Computed Binder Variants for a Planctomycetota 6-Carboxy-5,6,7,8-tetrahydropterin Synthase

The target is 6-carboxy-5,6,7,8-tetrahydropterin synthase from Planctomycetota, and the chain shown may be one domain of it.

Target sequence: MNISEKFEFAATHTLWNSKFTPEKNFELFGKCANPTGHGHNYVIEVVLNVPADYPWPGIGAIEKIIDENFISLVDHKNLNLDVPDFKTLNPTVENIAVVAWRKLTPALAPGLLDRINVWETDKTYCSYNGS

Starting binder sequence: VYRLRGFFVRSGRSPDDPPLRFDGEWDGSRFRITIYDLKKKRYLIIDMDVTDESLLEEVEEIIEDFADGKIDLDELIEKLNEIKLKRERQ

The two are predicted to dock like this:
């Protein structure tokens, strides 16, 4: 049985590659290359694969794990400055999904985390399952 | 496509809490229920294989108990898992 929950978080970021000129960076990333940052309301869906014989820990326990290990680290933050993982990764929607996977996988029971879905807008999203 | 819609108030909720709402959908092989907690601003989705109408009737009975406030959300999840486990042994 799949059980998932959608969370909203607000964050700012800048997308930049130091190997490119400012003109190239603005060409590639547009407004996201603004050095003062740019904000989004993200939606994250945490998808669990719950086996039929799994002792259900309670939705409150699951929400606490997700809040403590991801949401509280990114919500109302600048992803470049406040989240150490994004010192070496551009905080793209794809890399946000990868970081969420990496933080939540060890915090949940083995094999429980099935997929991370992240929306930056209704048209910009990533789905990630560790591969 | 079969759709089930409703809302309920859980027993023991604060008077200031909005009711939980839900939408259900069955396409002949998969059942999906979306549960809206407006206070938490969270959406819970439960998605399971329901391959026949006899199983759908069992699922609907559990959802009616949830809608009536006889069971909470964790009990709903546990009972849906119990039905699936029982059917796998047949």
């Amino acid at each position: 049985m799949n059980i998932s929950e959608k969370f909203e978080f607000a964050a700012t970021h800048t997308l930049w590659n130091s190997k490119f000129t400012p003109e190239k960076n603005f060409e590639l990333f547009g407004k996201c290359a603004n050095p003062t940052g740019h904000g989004h309301n993200y939606v994250i869906e945490v998808v669990l694969n719950v086996p039929a014989d799994y002792p259900w820990p309670g939705i409150g326990a699951i929400e606490k794990i997700i809040d403590e290990n991801f949401i509280s680290l990114v919500d109302h933050k600048n992803l470049n400055l406040d989240v150490p993982d994004f010192k070496t990764l551009n905080p793209t929607v794809e890399n946000i999904a990868v970081v969420a996977w990496r933080k939540l996988t060890p915090a949940l029971a083995p094999g429980l985390l099935d997929r991370i879905n992240v929306w930056e807008t209704d048209k910009t999203y990533c789905s990630y399952n560790g591969s | 496509v079969y759709r089930l819609r409703g809302f309920f108030v859980r027993s023991g909720r604060s008077p200031d809490d909005p009711p939980l709402r839900f939408d259900g959908e069955w396409d002949g092989s998969r059942f999906r229920i979306t549960i809206y907690d407006l206070k938490k601003k969270r959406y819970l989705i439960i998605d399971m294989d329901v391959t026949d109408e006899s199983l759908l009737e069992e699922v609907e009975e559990i959802i009616e108990d949830f809608a009536d406030g006889k069971i909470d959300l964790d009990e709903l999840i546990e009972k849906l898992n119990e039905i699936k486990l029982k059917r796998e042994r047949q």

The structures and binding effects described here all come from computation; none was measured in a laboratory.

Assuming the binder acquires p.Tyr43Phe, the complex with the target is predicted to be about as stable as before, so the starting design remains the parent. Residue 43 lies in the binder's strand 5, which runs alongside the target strand that begins at Met1. Tyr43 pairs with the target's Lys6 through a backbone-to-backbone hydrogen bond, and its side chain rests against the same lysine. Phe43 keeps both contacts. The substitution removes only the ring's hydroxyl, which has no listed contact with the target, and this probably explains the small effect.

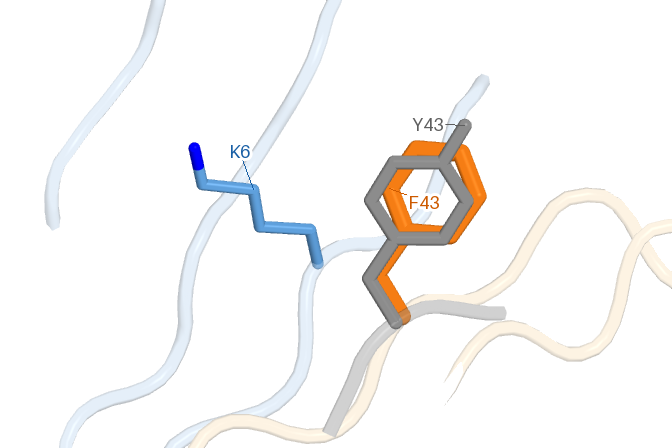
Close-up of p.Tyr43Phe, with the old side chain in gray, the new one in orange and the target's Lys6 in blue. These views use one predicted model apiece and draw its polar contacts as dashes; the description keeps to bonds found in a majority of the models.

Against the target, the p.Leu44Met variant is predicted to perform better than the parent, and it becomes the new parent. Residue 44 is the next position along strand 5. Leu44 lies against the target's Ile3, whereas Met44 lies against Glu5 and Ile59. Nearby, the binder's Arg42 exchanges its contact with Phe7 and its salt bridge with Asp67 for salt bridges with Glu5 and Glu63, and the binder's Leu73 now meets Ile59. A likely reason for the gain is that methionine, longer and more flexible than leucine but still nonpolar, reaches Ile59 on the target's helix.

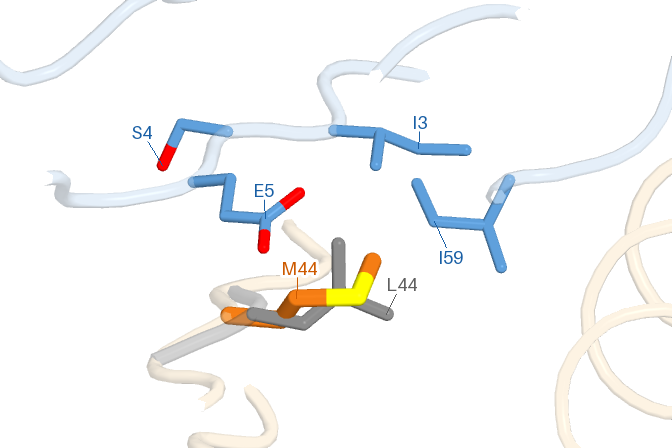
Close-up of p.Leu44Met with the target's Ile3, Ser4, Glu5 and Ile59.

p.Ile45Met, applied to this binder, is expected to yield a binder of the target equivalent to the parent, which stays in place. Residue 45, also in strand 5, is held to the target's Ser4 by a backbone-to-backbone hydrogen bond. That bond is present with either side chain, and neither side chain has a listed contact of its own. The position therefore seems to contribute mainly through its backbone, which a change from one nonpolar side chain to another leaves intact.

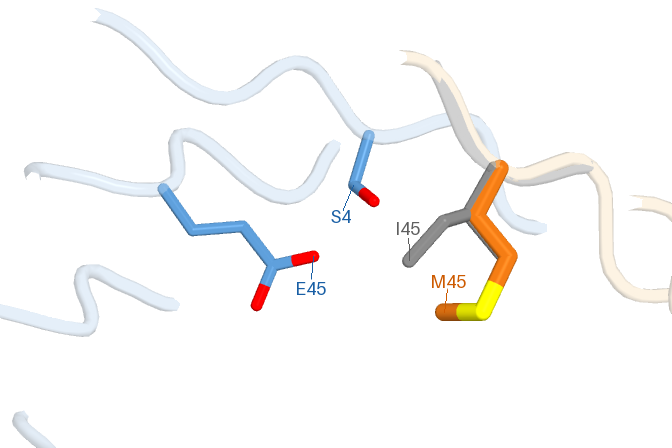
Close-up of p.Ile45Met with the target's Ser4 and Glu45.

For this binder, p.Phe7Pro together with p.Leu76Phe is predicted to help binding, and the double variant becomes the parent. Residue 7 is in a loop and residue 76 is in helix 2; neither has a steady contact with the target before or after the change. The differences appear elsewhere. The binder's Lys40 forms a salt bridge with Glu63, Arg42 again lies against the target's own Phe7, and Met44 moves from Glu5 to Ile3, while Leu73 loses its contact with Ile59. Any benefit is presumably indirect, and the contacts do not show how it arises or which substitution is responsible.

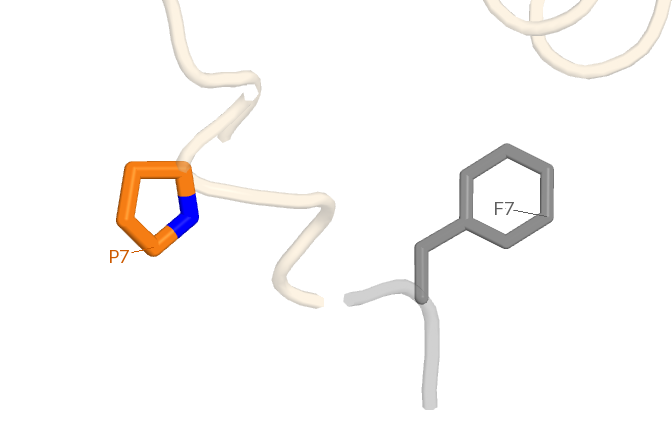
Close-up of p.Phe7Pro, the old binder laid onto the new pose, with no target residue near enough to be drawn.

The affinity of the variant carrying p.Leu80Met and p.Lys84Leu is estimated to be far lower than that of the parent, which is kept. Both residues are in helix 2, near the start of the target chain. Leu80 rests against Met1, and so does Met80. Lys84 makes only slight contact with Met1 and Ala52, whereas Leu84 settles firmly against Met1. On contacts alone, nothing important is lost, so they do not explain the large drop. The pair also removes a positive charge, but its role cannot be separated from that of the change at residue 80.

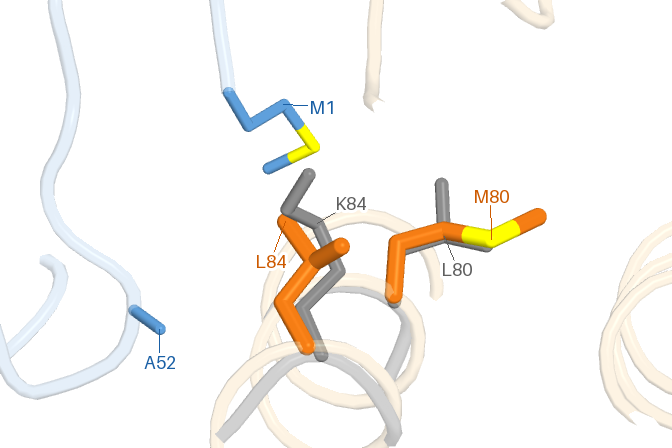
Close-up of p.Leu80Met and p.Lys84Leu with the target's Met1 and Ala52.

For p.Glu78Lys, predicted binding relative to the parent persists essentially unchanged, and the parent is retained. Residue 78 is in helix 2, where Glu78 lies against the target's Trp56. Lys78 does the same despite its opposite charge. This suggests that contact with the broad aromatic side chain matters more here than the sign of the charge, since both residues are long enough to provide it.

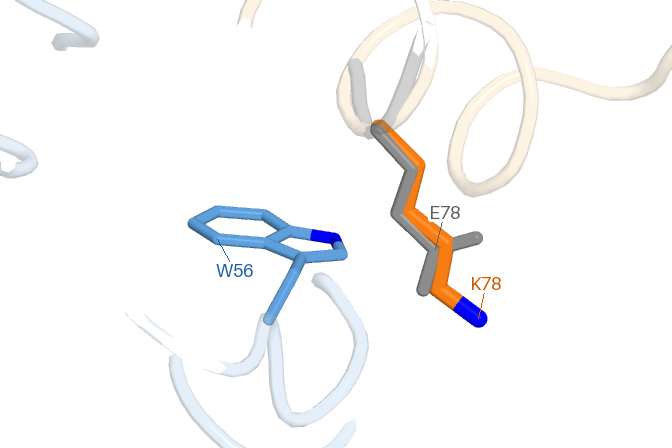
Close-up of p.Glu78Lys with the target's Trp56.

Assuming the binder acquires p.Ile77Leu and p.Glu78Asp, the complex with the target is predicted to be far less stable, and the parent stands. These neighbors in helix 2 both face Trp56. Leu77 keeps the contacts that Ile77 makes with Ile3 and Trp56, but Asp78 only grazes Trp56 and Tyr54. Further away, the binder's Ile46 loses Ile3, and Met48 and Leu80 both lose Met1. Aspartate's shorter side chain may weaken the hold on Trp56, although the two substitutions were made together and the share of each is unknown.

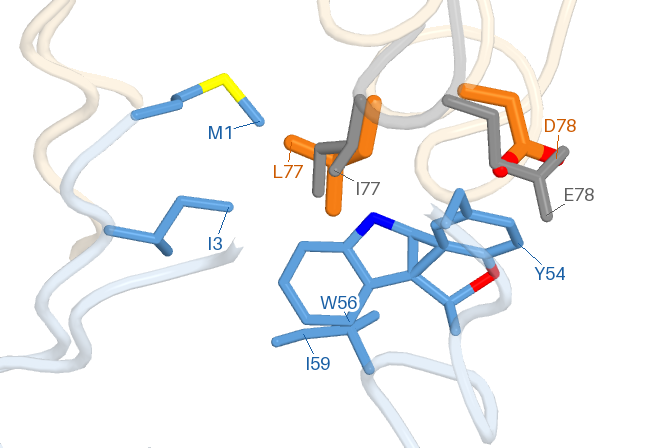
Close-up of p.Ile77Leu and p.Glu78Asp with the target's Met1, Ile3, Tyr54, Trp56 and Ile59.

Against the target, the variant with p.Ile45Thr and p.Asn81Gln is predicted to perform better than the parent, and it is carried forward. In strand 5, Thr45 preserves the backbone-to-backbone hydrogen bond with Ser4. In helix 2, the side chain of Asn81 hydrogen-bonds to the backbone of the target's Pro51 and touches Met1 and Ala52. Gln81 gives up Met1 but hydrogen-bonds to the backbones of both Pro51 and Tyr54 while still touching Ala52. The longer amide side chain plausibly accounts for the added bond, though this variant alone cannot assign the gain to either substitution.

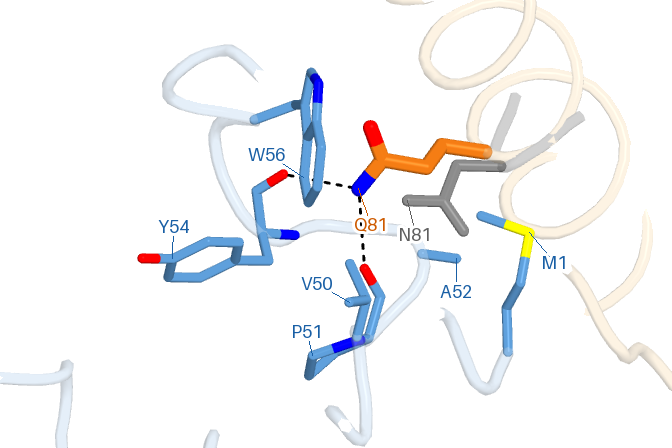
Close-up of p.Asn81Gln with the target's Met1, Val50, Pro51, Ala52, Tyr54 and Trp56.

p.Met44Gln with p.Leu73Asp, applied to this binder, is predicted to yield a much looser binder of the target, and the parent is unchanged. Met44 touches Glu5 and Ile59; Gln44 retains only Ile59. Residue 73, in helix 2, sits at the edge of Ile59 both as leucine and as aspartate. The likely difficulty is that a polar side chain and a charged one replace two nonpolar ones beside a nonpolar isoleucine, but the pair does not show which replacement costs more.

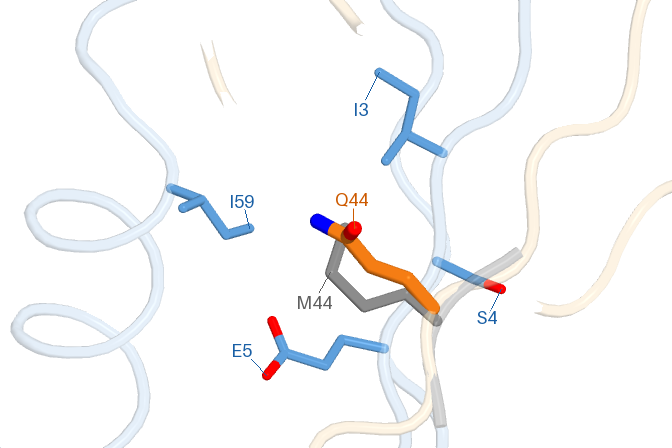
Close-up of p.Met44Gln with the target's Ile3, Ser4, Glu5 and Ile59.

For this binder, p.Arg42Lys combined with p.Leu80Ile is predicted to hinder binding severely, so the parent remains. Arg42, in strand 5, lies against the target's Phe7 and forms a salt bridge with Asp67. Lys42 bridges to Glu5 and Glu63 instead and loses Phe7, while the binder's Lys40 loses its own bridge to Glu63. Ile80 still rests against Met1. Keeping a positive charge at residue 42 therefore does not reproduce arginine's combination of contacts, which may be part of the loss; the change at residue 80 cannot be excluded.

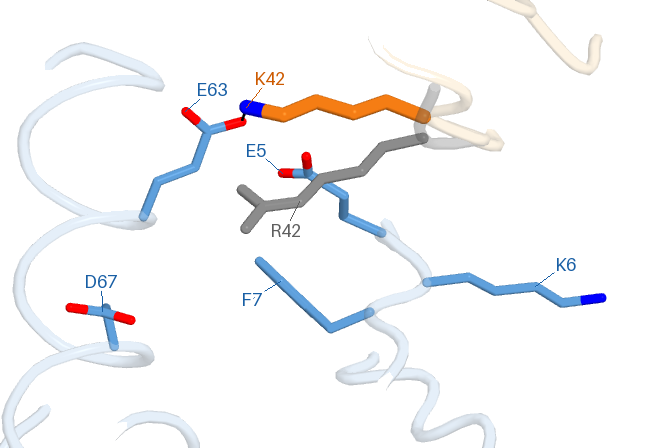
Close-up of p.Arg42Lys with the target's Glu5, Lys6, Phe7, Glu63 and Asp67.

The affinity of the variant carrying p.Tyr43Met and p.Gln81Tyr is estimated to be far lower than that of the parent, which is kept. Met43 retains the backbone-to-backbone hydrogen bond with Lys6 and touches that residue. Tyr81 lies against Met1, Val50 and Ala52 but loses both hydrogen bonds that Gln81 makes to the backbones of Pro51 and Tyr54. Losing those polar contacts is a plausible cause, although the substitution at residue 43 may also contribute.

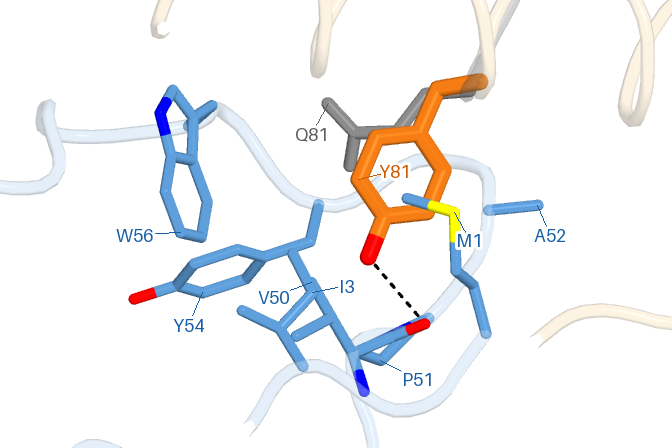
Close-up of p.Gln81Tyr with the target's Met1, Ile3, Val50, Pro51, Ala52, Tyr54 and Trp56.

For p.Leu80Ala with p.Glu88Asp, predicted binding relative to the parent persists at about the same level, and the parent is not replaced. Ala80 still touches Met1, as Leu80 does, despite its much smaller side chain. Near the end of helix 2, Glu88 has only a faint contact with Ala52, and Asp88 has none. The binder's Arg42 gains a salt bridge with Glu5, and Lys84 now rests against Ala52. A large side chain at residue 80 thus appears unnecessary, at least in this combination.

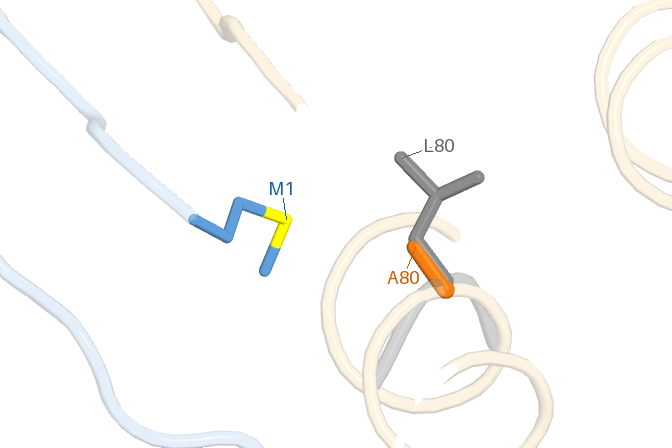
Close-up of p.Leu80Ala with the target's Met1.

Assuming the binder acquires p.Arg42Asn and p.Met44Gln, the complex with the target is predicted to be less stable, and the parent is retained. Asn42 still touches Phe7 and hydrogen-bonds to Glu5, but the salt bridge with Asp67 is gone. Gln44 also hydrogen-bonds to Glu5 and remains against Ile59. The new hydrogen bonds apparently do not compensate for what is lost, and the missing positive charge at residue 42 is a reasonable suspect among these acidic target residues. The two effects remain unseparated.

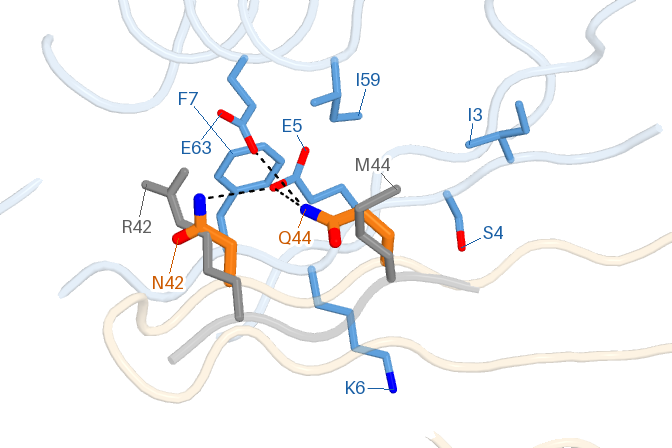
Close-up of p.Arg42Asn and p.Met44Gln with the target's Ile3, Ser4, Glu5, Lys6, Phe7, Ile59 and Glu63.

Against the target, the p.Glu88Ala variant is predicted to perform on par with the parent, which does not change. Glu88 makes only a faint contact with Ala52, and Ala88 makes none. With so little contact to lose, the small effect is unsurprising, and residue 88 appears to lie at the margin of the interface.

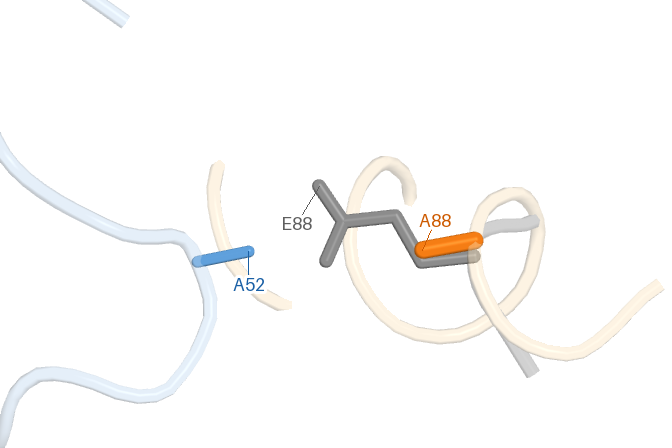
Close-up of p.Glu88Ala with the target's Ala52.

p.Thr45Ile, applied to this binder, is expected to yield a binder of the target equivalent to the parent, which is kept. The substitution restores the residue 45 of the starting design while leaving Gln81 in place. The backbone-to-backbone hydrogen bond with Ser4 persists, and Met44 shifts from Glu5 to Ile3. Because threonine and isoleucine rank alike here, the earlier gain from changing residues 45 and 81 together more likely came from Gln81.

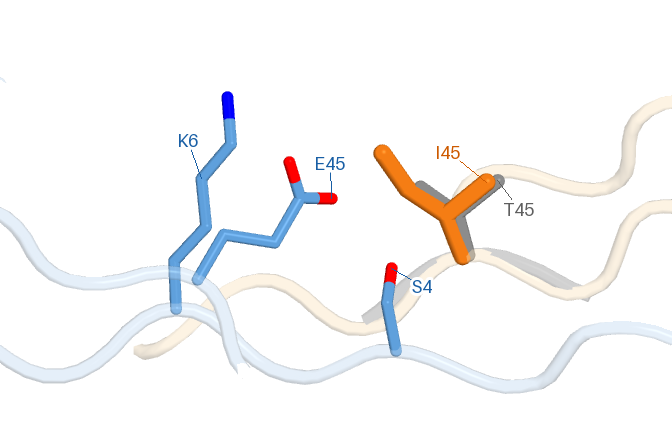
Close-up of p.Thr45Ile with the target's Ser4, Lys6 and Glu45.

For this binder, p.Asp47His together with p.Leu73Met is predicted to hinder binding, and the parent remains. In strand 5, His47 keeps the backbone-to-backbone hydrogen bond that Asp47 makes with the target's Asn2. In helix 2, Met73 lies more fully against Ile59 than Leu73 does, while Met44 moves from Glu5 to Ile3. The listed contacts are largely preserved and do not explain the loss, nor can it be assigned to one substitution.

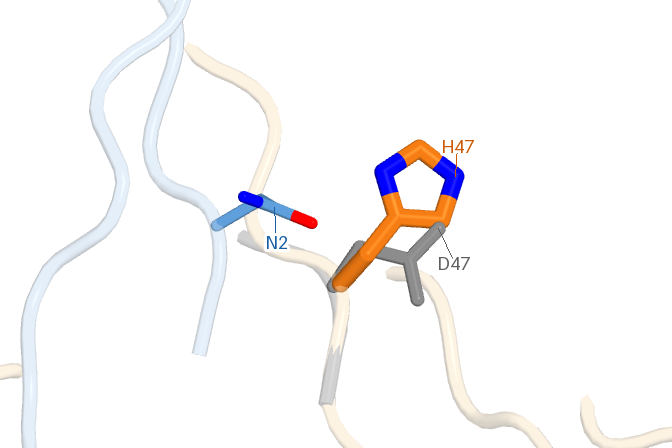
Close-up of p.Asp47His with the target's Asn2.

The affinity of the variant carrying p.Arg42His and p.Met44Val is estimated to be lower than that of the parent, which is therefore kept. His42 hydrogen-bonds to Glu63 but loses both the contact with Phe7 and the salt bridge with Asp67. Val44 still touches Glu5 and Ile59, as Met44 does. The clearer loss is at residue 42, where histidine is smaller than arginine and less reliably charged, but a contribution from the shorter side chain at residue 44 remains possible.

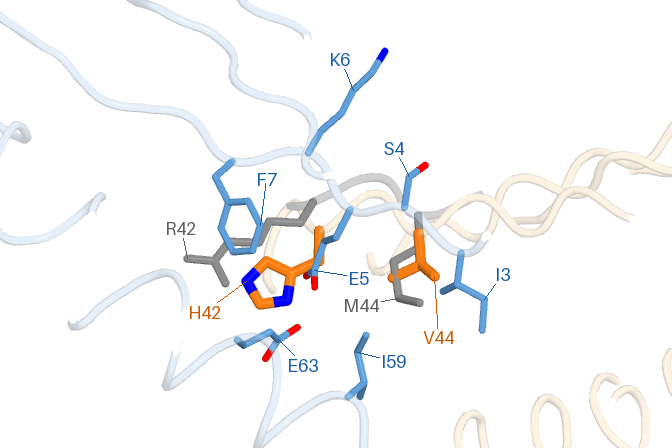
Close-up of p.Arg42His and p.Met44Val with the target's Ile3, Ser4, Glu5, Lys6, Phe7, Ile59 and Glu63.

The overall best design is thus the variant that took on p.Ile45Thr and p.Asn81Gln, on top of p.Leu44Met, p.Phe7Pro and p.Leu76Phe. It is predicted to bind far better than the starting design.

Final binder sequence: VYRLRGPFVRSGRSPDDPPLRFDGEWDGSRFRITIYDLKKKRYMTIDMDVTDESLLEEVEEIIEDFADGKIDLDEFIEKLQEIKLKRERQ

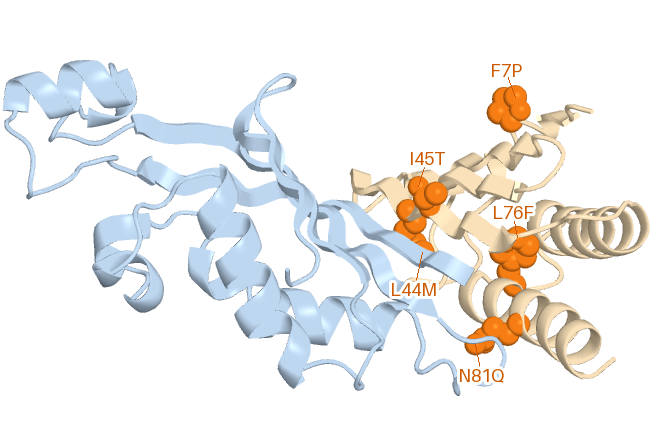
The whole final complex, with the target in pale blue, the binder in pale orange and the side chains that differ from the start shown as orange spheres.

Taken together, the predictions favor a binder that meets this target with a strand and a helix. Binder residues 43, 45 and 47 hold the target's first strand through their backbones. Residue 45 accepts isoleucine, methionine or threonine with little change, and residue 43 accepts phenylalanine in place of tyrosine. Residue 47 is best left as aspartate, though the evidence comes from a paired change.

At residue 42, the predictions favor arginine, which combines contact with Phe7 and a salt bridge to Asp67. Lysine, asparagine and histidine all accompany losses, always alongside a second substitution. At residue 44, a long, nonpolar methionine is preferred: its advantage over leucine was seen in isolation, while the cases against glutamine and valine are less certain.

On the helix, residue 78 needs a side chain long enough to cover Trp56, of either charge; aspartate is a doubtful choice. Residue 81 favors glutamine, whose side chain reaches the backbones of Pro51 and Tyr54, and a bulky aromatic there is best avoided. Residue 80 tolerates alanine against Met1, and residue 88 matters little. Near Ile59, a charged side chain at residue 73 looks risky, as does replacing Lys84 with leucine, though neither was tested alone. Asp74, which hydrogen-bonds to Trp56 and to the backbone of Ile59, was never varied; keeping it is prudent, but its importance remains untested.